The target is the DUF2470 domain-containing protein from Gordonia, possibly one domain of it: MPGHEPNSPFADEVVAGVLAHMNGDHADDSLVICKALGDRPDATAAVMTGFDDRVAIFDVTVPEGVVEMRFDWDRPIKDRTDVRMAVVAMFRDAQARLGITPA
The binder is a nanobody, numbered sequentially along the chain, and the starting design is: QVQLVESGGGLVQVGGSLRLSCVVSGSIYSLGIMGWYRQAPGKRREMVADIFGPDDIDYAGSVKGRFTISRDNAKKTSYLQMNNVKPEDTGVYYCRLLSYGDYWGQGTQVTVSS

In silico complex, binder last:
Amino acid sequence: MPGHEPNSPFADEVVAGVLAHMNGDHADDSLVICKALGDRPDATAAVMTGFDDRVAIFDVTVPEGVVEMRFDWDRPIKDRTDVRMAVVAMFRDAQARLGITPA
Amino acid sequence: QVQLVESGGGLVQVGGSLRLSCVVSGSIYSLGIMGWYRQAPGKRREMVADIFGPDDIDYAGSVKGRFTISRDNAKKTSYLQMNNVKPEDTGVYYCRLLSYGDYWGQGTQVTVSS
């Protein structure tokens, strides 16, 4: 089961849908998250590989190879609506740390 | 500054079709939830549909099977395809983006006539 953490409360299809969305249309946003929250401005790519009720998980390409990064959600999440909001919140936090805000 | 501009509203006959568009403008298109809401005269604004990703779509029960929401992230655009419209679909339709902030369009009128 790709991207599903062993003890995640989320159904496989929910996890797969979020991963497909993030990696299909928002890979650059994942990179922003990982550069900021992982303190790796030298990262060149990021792929969301999974999540559970506590963390989002990424594989991040850096000069020395691919490293796994895990970041806590801003609060525990329990359902699909929470995941959507938690991803948005994580991105907002990353933008703030890098000094990037919508004009 | 994020701004949402709806288009495509107008008069449509019962049983007909109409396609609404919402273009997000501003500096950065951010990760977010695109939605369509509507308000009929004398009623509260209600959710019609929203979309996060291709497999993460919700519809109000009253429009399921008749309306389809989609998004084109390259164009920063959300679409609401309204098929087999009914008199109760009449109202002002609002686009919503929930992203860095919570943004709403000004609304576009849809009037279903018999």

Everything here, structures and outcomes alike, comes from a structural model; treat it as likely, but not verified by any measurement.

The first mutant is G53N, in CDR2. Gly53 has no side chain to offer and makes only slight contact with the target's His21. Predicted binding is essentially unchanged, so the running best remains the starting design. In the model, Asn53 does rest against His21, Ile33 picks up the target's Val88, and the backbone of Asp56 hydrogen-bonds to Arg84. These extra contacts don't show up as a gain, perhaps because a small polar side chain adds little here.

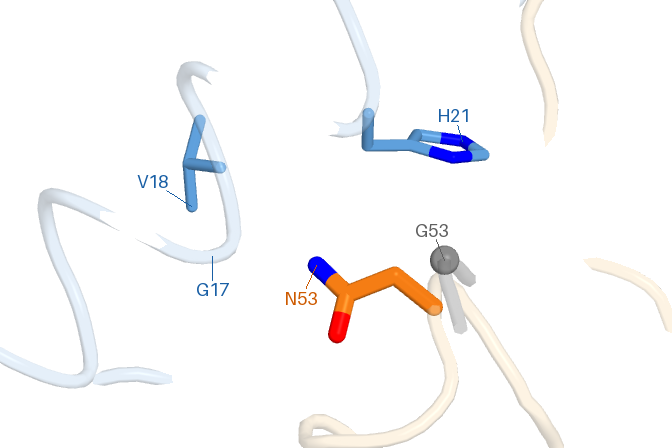
G53N in close-up, with the old side chain in gray, the new one orange and the target's Gly17, Val18 and His21 in blue. Here and below, any dashes link polar atoms that lie close in one sampled model; the discussion ignores those that don't recur across predictions.

Next is F52Y, also in CDR2. Phe52 sits against the target's His21, Arg84 and Val87, and its backbone hydrogen-bonds to His21. The mutant is predicted to bind worse and is dropped. The model doesn't place the tyrosine reliably, so there are no new contacts to describe. The two side chains differ only by a hydroxyl, so the likely problem is a polar group added where a purely apolar ring was working.

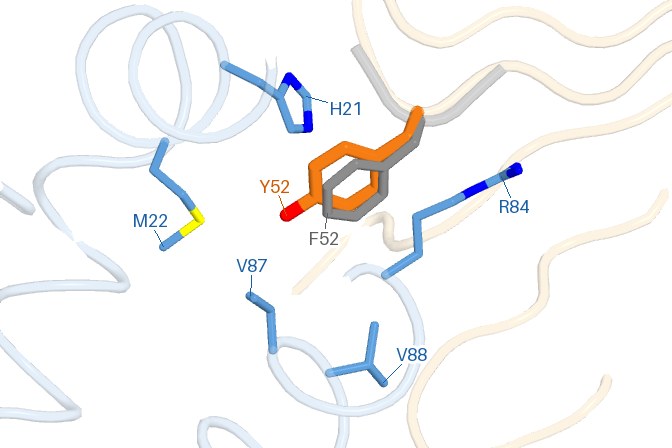
F52Y laid onto the earlier design's pose, with the target's His21, Met22, Arg84, Val87 and Val88.

Y29T moves to CDR1. Tyr29 has no steady contact with the target, so this mutation trades a large aromatic side chain for a small polar one at a position that looks idle. Predicted binding is reduced, and the starting design stays in place. With no contact lost and no trustworthy pose for the mutant, the interface doesn't explain the result. Tyr29 may help by supporting its own loop, but that is a guess.

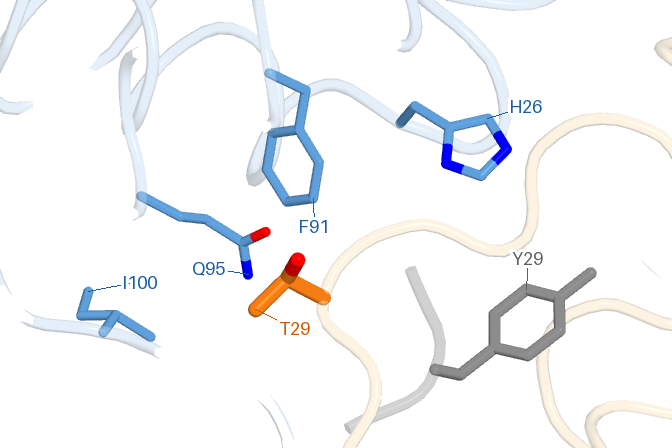
Y29T laid onto the earlier design's pose, with the target's His26, Phe91, Gln95 and Ile100.

S99A is in CDR3, where Ser99 makes only marginal contact with the target's Val88 and Arg92. The mutation removes a hydroxyl and changes little else. Predicted binding comes out level, and the mutant isn't carried forward. The position of Ala99 is uncertain in the model, but a small change to a residue with such light contacts could plausibly go unnoticed.

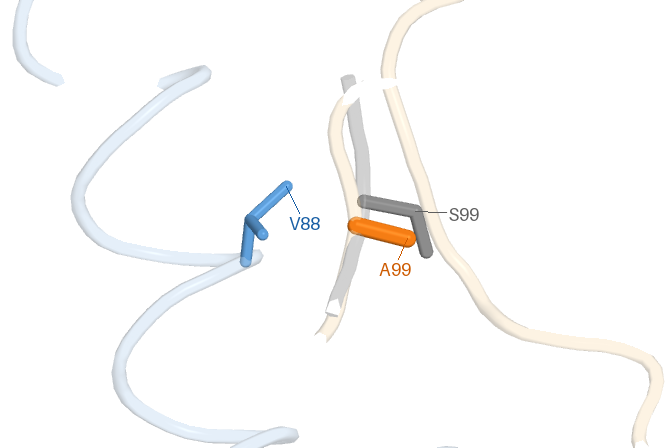
S99A in close-up, beside the target's Val88.

D56N tests charge in CDR2. Asp56 lies against the target's Arg80 and Arg84 and forms salt bridges with both. Asparagine is nearly the same size but neutral. This mutant is predicted to bind worse, so Asp56 is kept. No dependable pose shows what Asn56 does instead, but the loss of negative charge facing two arginines is the likely reason.

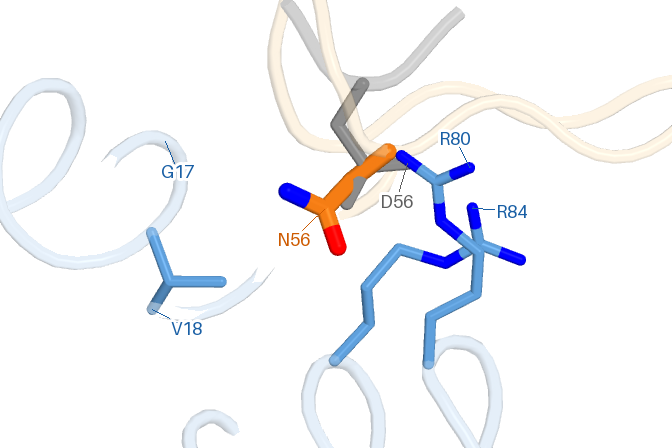
D56N in close-up, with the target's Gly17, Val18, Arg80 and Arg84.

G53Y returns to the glycine that slightly touches the target's His21, this time with a large aromatic side chain. Predicted binding is reduced, and Gly53 remains. The model can't settle on a pose for Tyr53. Since asparagine is tolerated at this position, size is the probable difference: there may be room for a modest side chain, but not for a bulky ring.

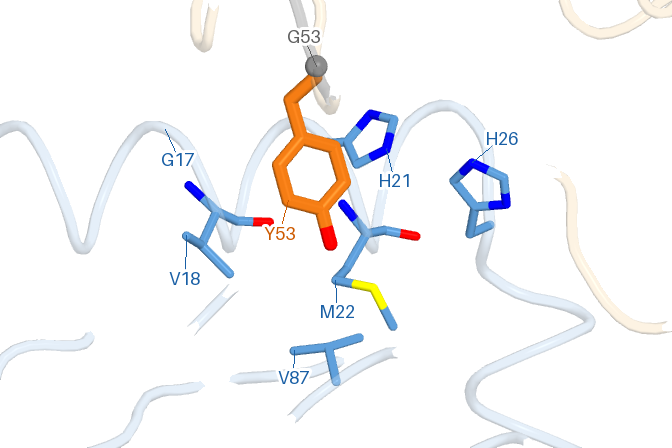
G53Y laid onto the earlier design's pose, with the target's Gly17, Val18, His21, Met22, His26 and Val87.

P54L changes the neighboring CDR2 residue. Pro54 packs against the target's His21, and leucine keeps the position apolar while giving it a longer, more flexible side chain. The mutant is predicted to bind worse, so the running best doesn't change. Where Leu54 ends up is unclear. The bulkier side chain may be hard to accommodate, though the contacts alone don't prove it.

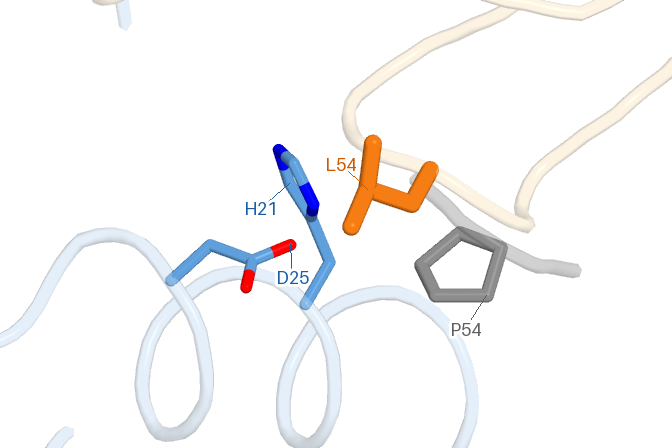
P54L in close-up, with the target's His21 and Asp25.

L31Q goes to CDR1, where Leu31 covers a broad patch of the target: Met22, His26, Asp29, Val87 and Phe91. Glutamine is similar in length but polar. Predicted binding is reduced, and the leucine is retained. No firm pose is available for Gln31. Much of that patch is apolar, so a polar side chain is probably a poor substitute there.

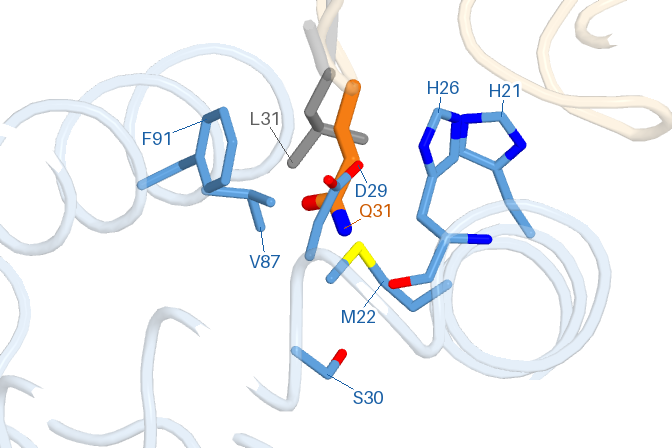
L31Q laid onto the earlier design's pose, with the target's His21, Met22, His26, Asp29, Ser30, Val87 and Phe91.

D58W swaps a CDR2 acid for a large aromatic. Asp58 forms salt bridges with the target's Arg80 and Arg84, the same pair that Asp56 engages. The mutant is predicted to bind worse and is set aside. The modelled position of Trp58 isn't reliable, but the mutation removes a negative charge opposite two positive ones, which is the simplest explanation.

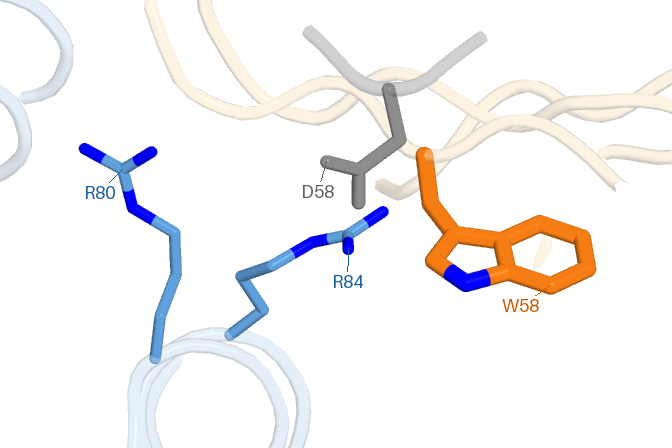
D58W in close-up, with the target's Arg80 and Arg84.

G32W puts the largest natural side chain where CDR1 had none. Gly32 only grazes the target's Val88. This mutant is predicted to bind far better, and it becomes the running best. Trp32 now packs against the target's Met22, His26, Asp29, Val87, Val88 and Phe91. It takes over ground from Leu31, which gives up His26, Val87 and Phe91. Elsewhere, Ile33 reaches Val88, and the backbones of Asp55 and Gly101 hydrogen-bond to Arg80 and Arg92. The likely driver is a big aromatic surface laid over a largely apolar patch.

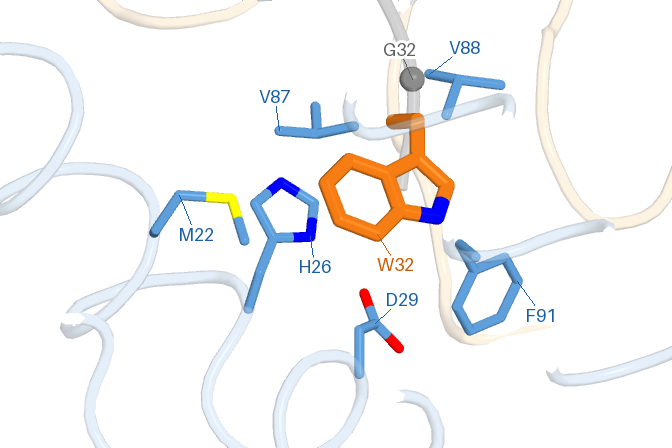
G32W in close-up, with the target's Met22, His26, Asp29, Val87, Val88 and Phe91.

L31H is built on the Trp32 design, where Leu31 keeps only a light touch on the target's His26. Histidine brings an aromatic but polar ring. Predicted binding is far worse, so Leu31 stays. No confident placement of His31 exists to show why. As with glutamine, an apolar side chain has been replaced by a polar one, and that is the likeliest common cause. The size of the drop is striking for a residue with so little remaining contact.

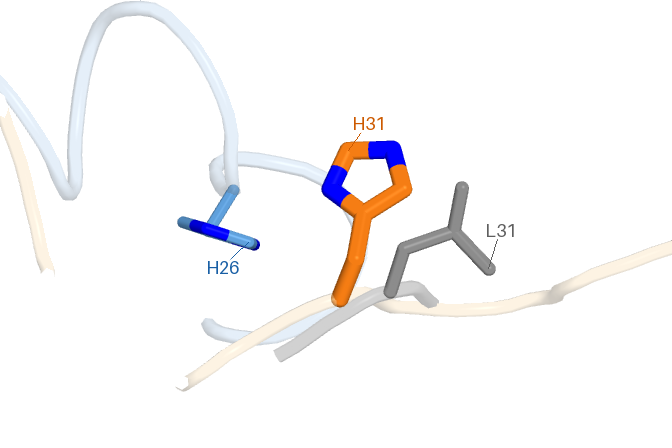
L31H in close-up, with the target's His26.

L98F enlarges an apolar residue in CDR3. Leu98 packs on the target's Met85, and phenylalanine keeps the greasy character while adding a ring. The mutant is predicted to bind far worse, and the Trp32 design remains the running best. Phe98 has no well-defined pose. Polarity has barely changed, so the added bulk is the natural suspect.

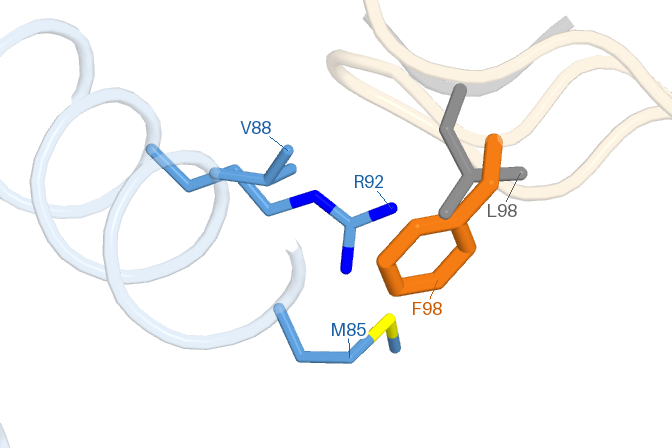
L98F in close-up, with the target's Met85, Val88 and Arg92.

G101A adds a single methyl group in CDR3. Gly101 reaches the target through its backbone, which hydrogen-bonds to Arg92. Predicted binding is improved, and Ala101 joins Trp32 in the running best. The backbone hydrogen bond to Arg92 is still there, and no new contact appears, so the interface doesn't say where the gain comes from. Alanine is usually less flexible than glycine, which might help hold the loop in shape.

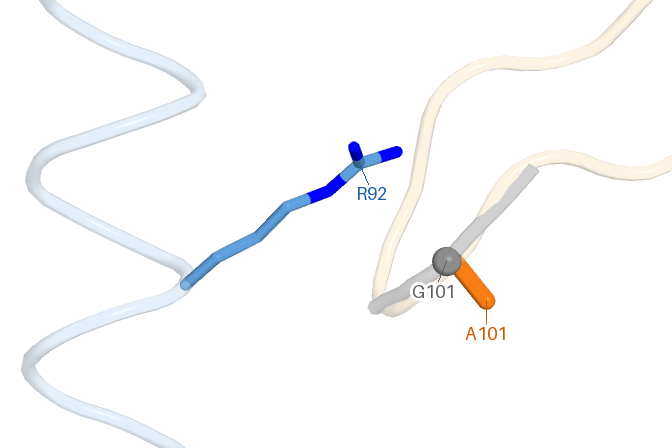
G101A in close-up, with the target's Arg92.

Y100T shrinks the neighboring CDR3 residue. Tyr100 packs on the target's Phe91, Gln95 and Pro102, and its backbone hydrogen-bonds to Gln95. Predicted binding is about the same, so the tyrosine stays by default. Thr100 still meets Phe91 and Pro102 but loses both interactions with Gln95. Ala101 gains Pro102, while Ile33 lets go of Val88. The ring, it seems, isn't essential here.

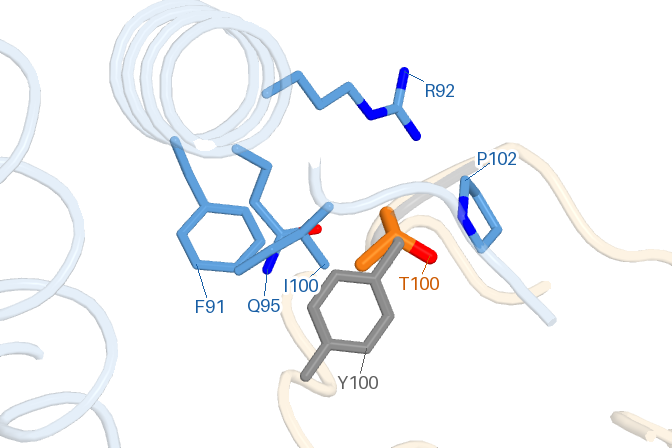
Y100T in close-up, with the target's Phe91, Arg92, Gln95, Ile100 and Pro102.

F52Q revisits CDR2's Phe52, which in the current design packs on the target's His21 and Arg84 while its backbone hydrogen-bonds to His21. Glutamine removes the ring and adds polarity. This one is predicted to bind far worse, and Phe52 is kept. The model gives no clear view of Gln52. Like tyrosine before it, glutamine brings a polar group to this spot, and here the aromatic ring goes as well.

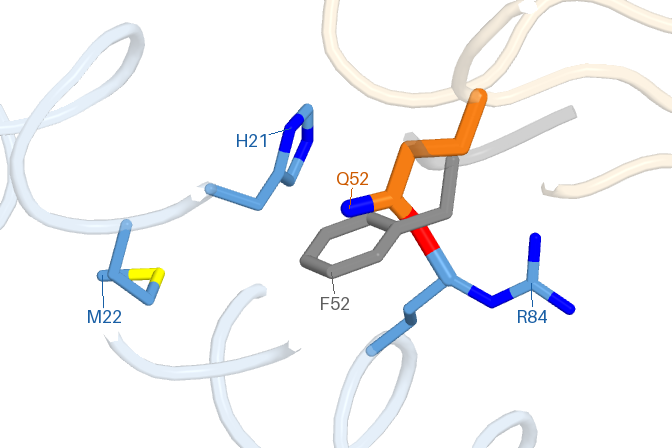
F52Q in close-up, with the target's His21, Met22 and Arg84.

Y100I tries a branched apolar side chain in place of the same CDR3 tyrosine, with its contacts to the target's Phe91, Gln95 and Pro102 and its backbone hydrogen bond to Gln95. Once more, predicted binding is about level, and the running best is unchanged. Ile100 keeps Phe91 and Gln95 as packing partners but loses Pro102 and the hydrogen bond, and Ile33 again loses Val88. Contact with Phe91 survives in both mutants at this position, which may be enough.

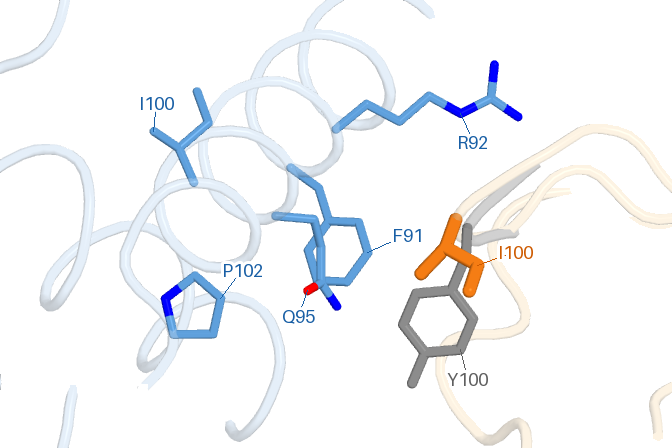
Y100I in close-up, with the target's Phe91, Arg92, Gln95, Ile100 and Pro102.

P54A trims CDR2's Pro54, which by now has only a faint contact with the target's His21. The mutant is predicted to bind better and becomes the running best. Ala54 has no steady contact with the target, and the backbone hydrogen bond from Asp55 to Arg80 disappears, so the contacts don't account for the gain. Perhaps the smaller residue lets the loop settle more comfortably.

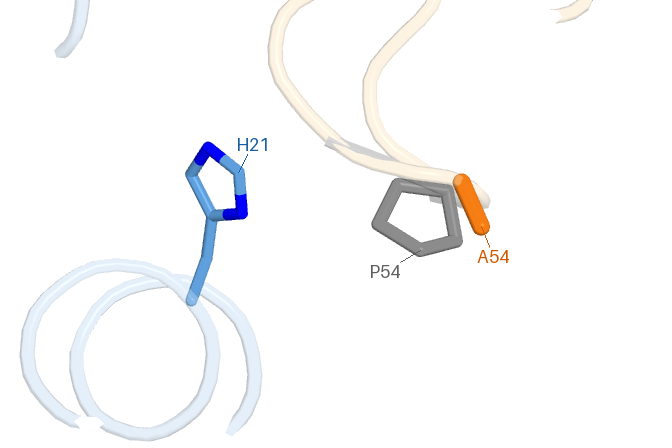
P54A in close-up, with the target's His21.

The overall best is therefore the starting nanobody with G32W, G101A and P54A, predicted to bind far better than the start: QVQLVESGGGLVQVGGSLRLSCVVSGSIYSLWIMGWYRQAPGKRREMVADIFGADDIDYAGSVKGRFTISRDNAKKTSYLQMNNVKPEDTGVYYCRLLSYADYWGQGTQVTVSS

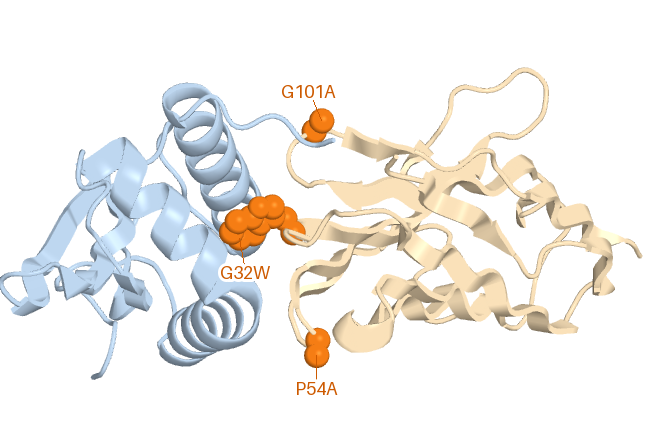
The whole final complex, with the target in pale blue, the binder in pale orange and the side chains that differ from the start as orange spheres.

So what does this target seem to want? The predictions favor a large aromatic at position 32, spread over the target's Met22, His26, Asp29, Val87, Val88 and Phe91. Beside it, position 31 should stay apolar: both polar replacements are predicted to hurt, though they were tried in different backgrounds.

In CDR2, keep the acids at 56 and 58 facing Arg80 and Arg84. Losing either one is predicted to weaken binding, although the only replacement tried at 58 was also much bulkier. Phe52 is best left as phenylalanine, against His21 and Arg84. Position 53 accepts glycine or asparagine but not tyrosine, and position 54 favors small alanine over proline, with leucine a poor choice.

In CDR3, keep Leu98 against Met85 and avoid a larger ring there. Position 100 is forgiving, since tyrosine, threonine and isoleucine all come out about level. Alanine is favored at 101, where the backbone holds Arg92. Asp102 also forms a salt bridge with Arg92 in the final model, but no mutation tests it.

Finally, don't treat a residue as free to change just because it doesn't touch the target: replacing Tyr29 with threonine is predicted to cost binding all the same.